Scientist: The target is a periplasmic binding protein from Streptomyces: MKTAYRKQIETTTWAPLSGGPSGKFFLGTPLVTGARDVGLRIGAGLPEKEAGFVLKSYEEMDVLKDCDALIYSVQADGKPTPTTQALLDHKLWKGVPAVKAGRAFPSRHFVMANYTFAIATVDEIEGMLKKM

The starting antibody Fv, numbered sequentially along each chain, is: VH: DVQLQESGPSLVKPSQTLSLTCSVTGDSVSSNGWSWIRKFPGNRLEYMGFVYSDGDVDYNPSLKSRISITRDTSKNQYYLDLNSVTTEDTATYYCANHNLKYWGQGTLVTVSA VL: DIVLTQSPATLSVTPGNSVSLSCRASQSVDANLHWYQQKSHESPRLLIKYAVMLVSGIPSRFSGSGSGTDFTLSINSVETEDFGMYFCQQTEGPTSTFGGGTKLEIK

The two are predicted to dock like this:
Amino acid sequence: MKTAYRKQIETTTWAPLSGGPSGKFFLGTPLVTGARDVGLRIGAGLPEKEAGFVLKSYEEMDVLKDCDALIYSVQADGKPTPTTQALLDHKLWKGVPAVKAGRAFPSRHFVMANYTFAIATVDEIEGMLKKM
Amino acid sequence: DVQLQESGPSLVKPSQTLSLTCSVTGDSVSSNGWSWIRKFPGNRLEYMGFVYSDGDVDYNPSLKSRISITRDTSKNQYYLDLNSVTTEDTATYYCANHNLKYWGQGTLVTVSA
Amino acid sequence: DIVLTQSPATLSVTPGNSVSLSCRASQSVDANLHWYQQKSHESPRLLIKYAVMLVSGIPSRFSGSGSGTDFTLSINSVETEDFGMYFCQQTEGPTSTFGGGTKLEIK
């Protein structure tokens, strides 16, 4: 993984996210995950070393505009939760540059405990890098 | 915001080593990857090499026998050494960040006897 | 090395008109193609990344299109500040390369 995609990993920035309460979404930082093991650079102003996430309103979606790729949570069947689907259907989401470029990827390995999410597996990250 | 600035001699004699410094502010040299690019007379750009966040390097094969990119994390600087220069190495040299969004101002280096 | 051929070498345009600049790759670079502007005595400025993604702070009159081997940078309603050199860059190959540039000048 690291050797085959090393320059791509070092030159792109990513943001993991999921839908939140009405009109809001979560941005999370991976703690110990495939994304961290691969060494993905996390953008959108998230602290790389701290556990947690921030809650953003849809009007704050500009924080994503410089990210090269996004990862959003889906359930085991591949379907987003209703709150994530609401985010994906919103006009501001559709205007995000990475979304328009087809670089918003689902991940089935997010843990949704109290609006916290898990981090994509190494295999999921490799699949996303191949599509970039 | 990240700022980069090249420094070094503007004149180098043939067969000598061209040595340049890139000083970085607004980001840590150890937290990122960094590039050297040069622009020849006639507006031709050449990607010279890249230093990864762990210090490994990736060089343009056309330069691989002559180029060295190193860094000093305590000074927040990274360096270009180009050995055995000729007049064909006359160019404006730029340092840039990992995705080439931020560039230094460029420094013209003339190789002349 | 992957060769990028930019055309035309020089493009003369009256401000207010729209232009398209071409970059053609010698082999597929997928979407790993980026566009830069360079004005006299300035450093290159990243305009478009990954063929189509407008960089933050770049005016919306700039847009990119294409994939594979044929790429276009479009400037809708050229302004006087847009004159200068335009370069494409590929990052698909093991060695990144740039096109020879297109000079955009006032007609």

How does it sit?

Colleague: Every structure and binding effect here is computed, and none of these binders has been made or tested. Heavy CDR-H2 covers a target helix, with heavy F50 and Y52 against its K7 and E10, heavy S53 hydrogen-bonded to E10, and heavy D54, D56 and D58 pairing with its R6 or K7. Light CDR-L2 lies across the target's D68, R103, P97, A98 and A101, while light K49 holds the target's acidic D66–D68 loop.

Scientist: Is heavy D56Q with light D30K predicted to undermine what this design does well?

Colleague: No, it builds on it and becomes the incumbent. In CDR-H2, heavy 56 trades a salt bridge with the target's R6 for a hydrogen bond. In CDR-L1, light D30 has no steady contact, whereas lysine grazes the target's K130 and M132. The charge at heavy 56 seems dispensable, but these contacts don't explain the gain.

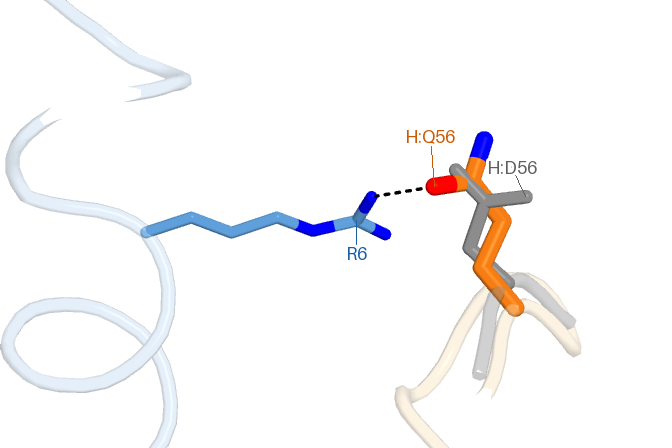
Heavy D56Q beside the target's R6, with the old side chain gray, the new one orange and target residues blue. These views use one predicted model apiece and draw its polar contacts as dashes; a bond that most other predictions lack is treated as absent in the text.

Scientist: How would you categorise light K49R/Y50W?

Colleague: Strongly affinity-reducing, by prediction. At framework position 49, arginine keeps the salt bridge to the target's D68 but moves its backbone hydrogen bond from D66 to T11. Tryptophan keeps the tyrosine's contacts with the target's D68 and R103, reaches T12 and hydrogen-bonds to D68. However, heavy D58 loses its salt bridge to the target's K7, so the larger pair may shift the whole fit.

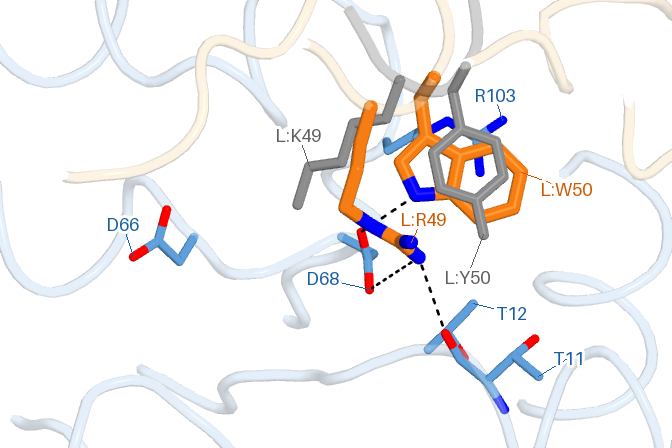
Light K49R/Y50W with the target's T11, T12, D66, D68 and R103.

Scientist: Does heavy D58N with light N32L weaken or strengthen the modelled grip?

Colleague: It weakens it greatly, leaving no reliable placement on the target. Asparagine removes the charge that heavy D58 pairs with the target's K7, while light N32, in CDR-L1, only brushes the target's R103 and M132. I suspect the lost charge, though the replacements aren't separated.

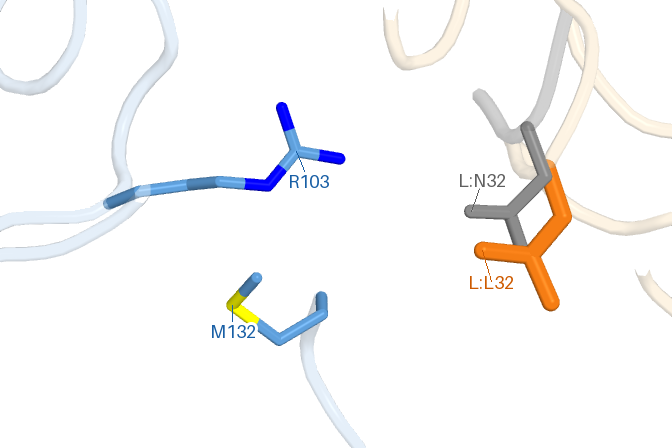
Light N32L near the target's R103 and M132.

Scientist: Would heavy Y52I/D54E be expected to undermine the incumbent?

Colleague: Yes, severely, and the binding geometry becomes uncertain. The ring of heavy Y52 lies against the target's R6, K7 and E10, a spread that isoleucine probably cannot cover. Glutamate keeps the charge heavy D54 offers to R6, but its extra length could misplace it.

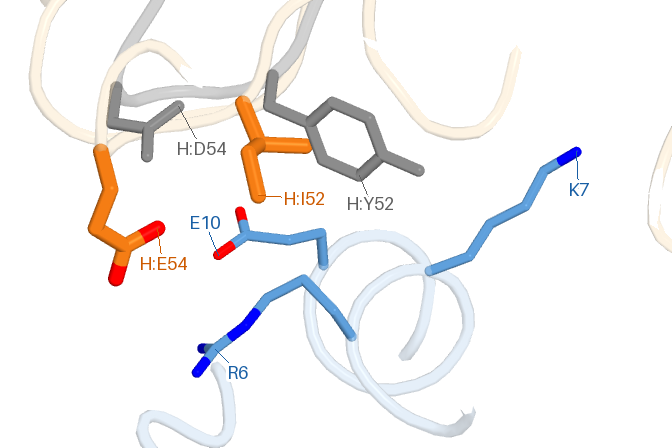
Heavy Y52I/D54E with the target's R6, K7 and E10.

Scientist: Which category fits heavy H98P/K101R, in CDR-H3?

Colleague: Affinity-neutral in the predictions, so the incumbent stays. Proline rests against the target's T11, as histidine does. Lysine's contact with the target's D66 is marginal in the incumbent, and arginine finds no steady partner, so little seems to be at stake.

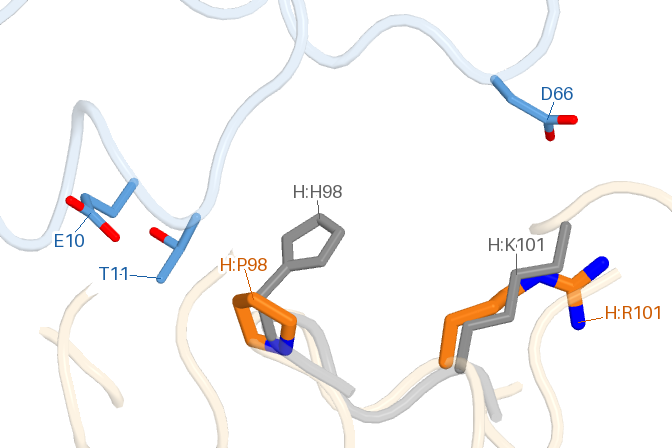
Heavy H98P/K101R with the target's E10, T11 and D66.

Scientist: What happens to the predicted grip with heavy F50V/D58Y?

Colleague: It weakens sharply, with no trustworthy docked arrangement. Valine may be too short to replace heavy F50 against the target's T11, and tyrosine cannot reproduce the salt bridge from heavy D58 to the target's K7. Either loss could be responsible.

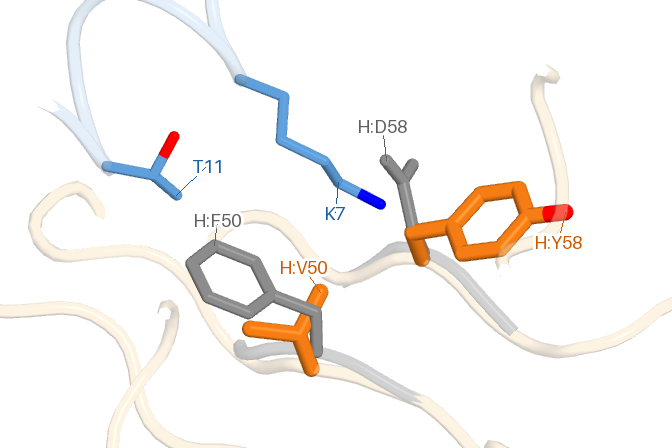
Heavy F50V/D58Y laid onto the earlier design's pose, with the target's K7 and T11.

Scientist: Does heavy N32D/D54W undermine the incumbent's modelled binding?

Colleague: No, it keeps pace, without displacing it. In CDR-H1, heavy N32 skims the target's E10 and R41, and aspartate forms a salt bridge with R41. Tryptophan gives up heavy D54's salt bridge to the target's R6 but lies against that arginine. A gain may offset a loss, or both may matter little.

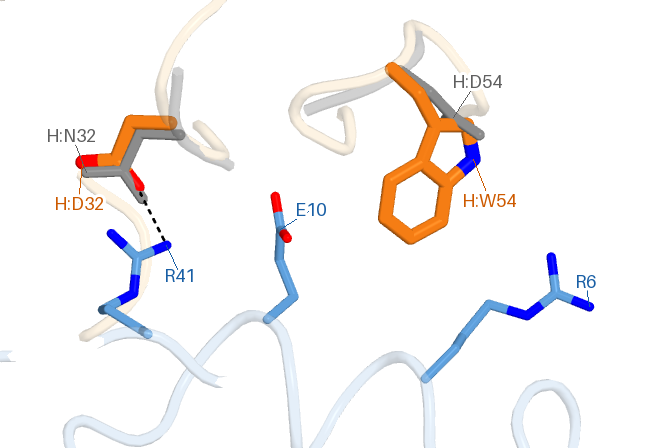
Heavy N32D/D54W with the target's R6, E10 and R41.

Scientist: How do you classify heavy D58A with light M53Y?

Colleague: As heavily affinity-reducing in the model, which cannot place it with confidence. Alanine removes the charge facing the target's K7. Light M53 fits against the target's D68, P97, A98 and A101, where a rigid ring may settle less easily than flexible methionine. Each design replacing heavy D58 has fared badly, though always with a second replacement.

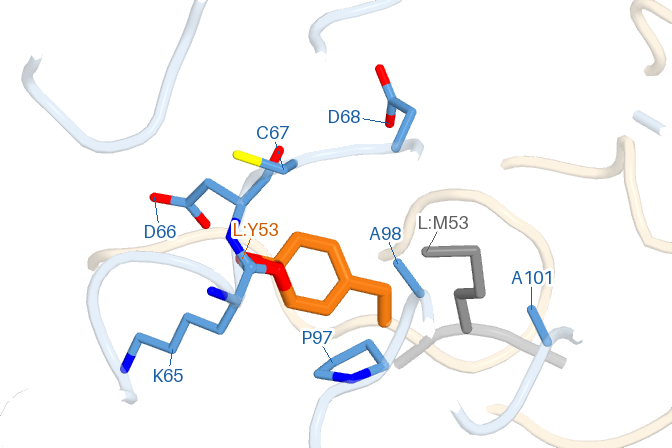
Light M53Y with the target's K65 to D68, P97, A98 and A101.

Scientist: Is the computed grip weaker or stronger with light Y50Q/M53L?

Colleague: Much weaker, and no dependable pose emerges. Glutamine removes the ring lying against the target's D68 and R103. Leucine remains hydrophobic, but its branching may suit the target's P97, A98 and A101 less well than methionine does. The blame can't be divided.

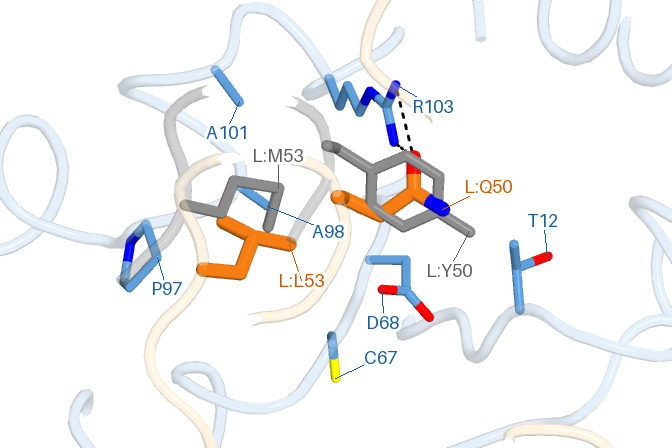
Light Y50Q/M53L with target residues including D68, P97, A98, A101 and R103.

Scientist: Is light P94D/T95N, in CDR-L3, predicted to undermine the incumbent?

Colleague: No, it builds on it, and both replacements carry forward. Light 94 only grazes the target's K7, as proline or aspartate, and light 95 has no steady contact either way. An acid near that lysine could help electrostatically, but the contacts don't account for the improvement.

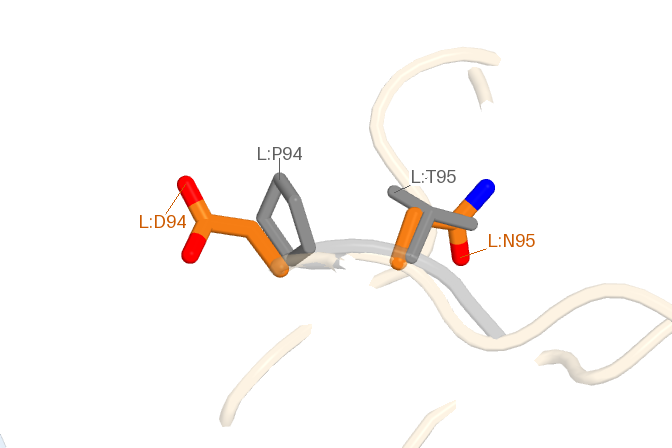
Light P94D/T95N, with no target residue close enough to be drawn.

Scientist: Where does heavy N32D with light K49N fall?

Colleague: Its predicted affinity is greatly reduced, and its placement is unresolved. Heavy N32 hydrogen-bonds to the target's R41 in this incumbent. Light K49 bonds to the target's D66 backbone and pairs with D68, and asparagine lacks its reach and charge. Since heavy N32D was tolerated in an earlier combination, light K49N is the likelier cause.

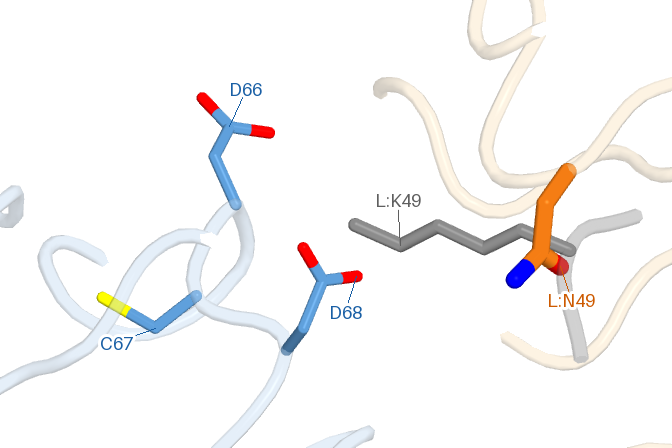
Light K49N beside the target's D66, C67 and D68.

Scientist: Does heavy N32R/Q56G loosen or tighten the predicted grip?

Colleague: It tightens it, giving a new incumbent. Where asparagine hydrogen-bonds to the target's R41, arginine lies alongside it, despite their shared positive charge, and bonds to the target's T13 and the backbone of E10 and T12. Heavy G33 also gains a backbone hydrogen bond to E10. Glycine gives up glutamine's bond to the target's R6, leaving only slight contact. The new network plausibly outweighs that loss, though neither replacement appears alone.

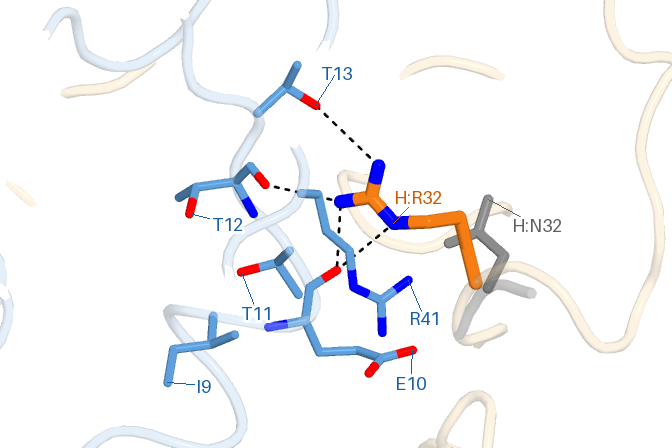
Heavy N32R with the target's I9 to T13 and R41.

Scientist: Would heavy G33H with light M53V undermine that in the model?

Colleague: Yes, drastically, with no credible pose remaining. Heavy G33 brings its backbone up to the target's E10, where histidine may find no room. Valine is shorter than light M53 and branched, so it may fit poorly against the target's P97, A98 and A101.

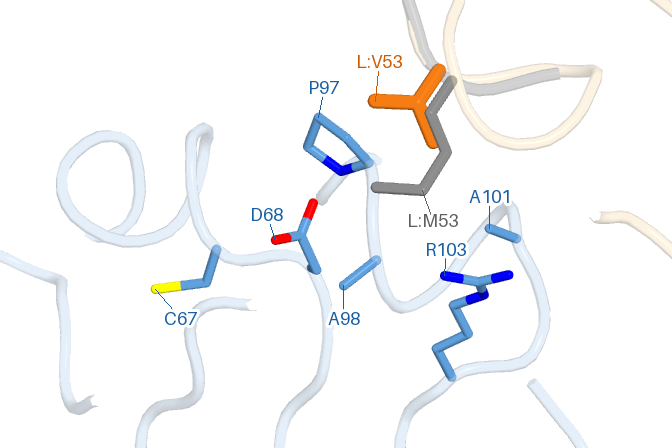
Light M53V with the target's C67, D68, P97, A98, A101 and R103.

Scientist: What is the predicted category for heavy S53R with light S56G?

Colleague: Affinity-reducing, so the incumbent stands. Heavy S53 hydrogen-bonds to the target's E10 and R41. Arginine keeps the backbone bond to E10, forms a salt bridge with it and bonds to the target's G39 backbone, while heavy H98 gains contact with R41. But it also brings another positive charge near R41. In CDR-L2, glycine loses light S56's hydrogen bond to the target's D66 and most contact with K65. Those costs may outweigh the additions.

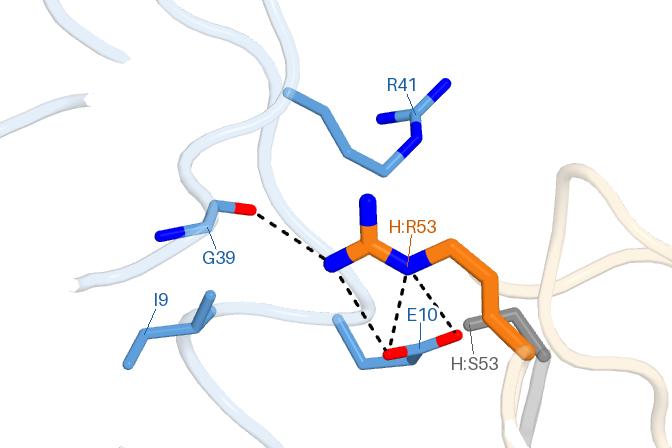
Heavy S53R with the target's I9, E10, G39 and R41.

Scientist: Does heavy R32L/S53G weaken or strengthen the expected grip?

Colleague: It weakens it by a wide margin. Leucine touches the target's E10 and R41 but cannot make arginine's hydrogen bonds. Glycine keeps the backbone bond to E10 while losing serine's side-chain bonds to E10 and R41. Heavy D58 also fits less closely against the target's K7. This polar patch appears to need more than nonpolar contact.

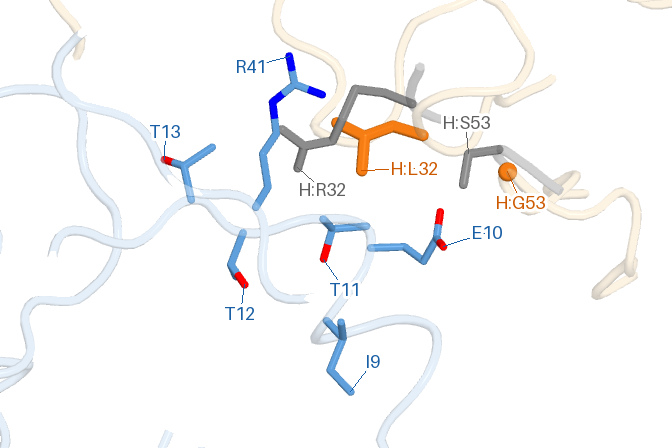
Heavy R32L/S53G with the target's I9 to T13 and R41.

Scientist: Which design is best overall?

Colleague: The one carrying heavy N32R/D56G and light D30K/P94D/T95N, predicted to bind far better than the start, with a confidently modelled interface: VH: DVQLQESGPSLVKPSQTLSLTCSVTGDSVSSRGWSWIRKFPGNRLEYMGFVYSDGGVDYNPSLKSRISITRDTSKNQYYLDLNSVTTEDTATYYCANHNLKYWGQGTLVTVSA VL: DIVLTQSPATLSVTPGNSVSLSCRASQSVKANLHWYQQKSHESPRLLIKYAVMLVSGIPSRFSGSGSGTDFTLSINSVETEDFGMYFCQQTEGDNSTFGGGTKLEIK

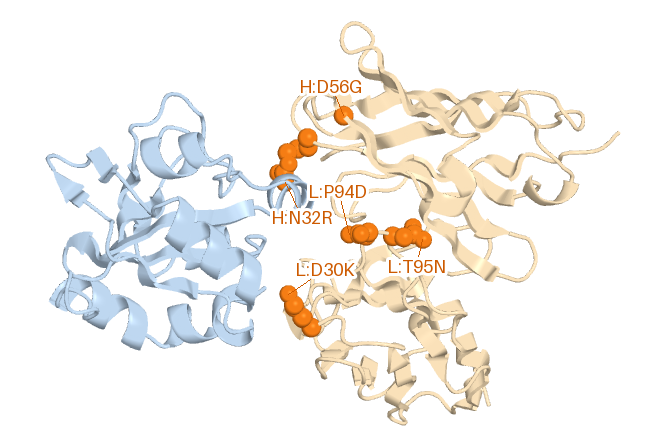
The final complex, with the target pale blue, the binder pale orange and side chains that differ from the start as orange spheres.

Scientist: So what does this target want from a binder?

Colleague: The predictions favor aromatic rings at heavy 50 and 52 against the target's helix, and an acid at heavy 58 for its K7. Around the target's E10 to T13 and R41, they favor a long hydrogen-bond donor, arginine, at heavy 32, with glycine at heavy 33 and a small polar serine at heavy 53. On the light chain, they favor K49 for the target's acidic loop, Y50 against its D68 and R103, flexible M53 on its proline and alanine patch, and probably S56 beside its D66.

Heavy 54, 56, 98 and 101 look more tolerant, and light K30, D94 and N95 accompany predicted gains without a clear contact explanation. All these preferences are inferred from paired replacements. They argue against removing the charges at heavy 58 and light 49, shrinking the rings, enlarging light 49 and 50 together, or assuming that an added contact means a better fit.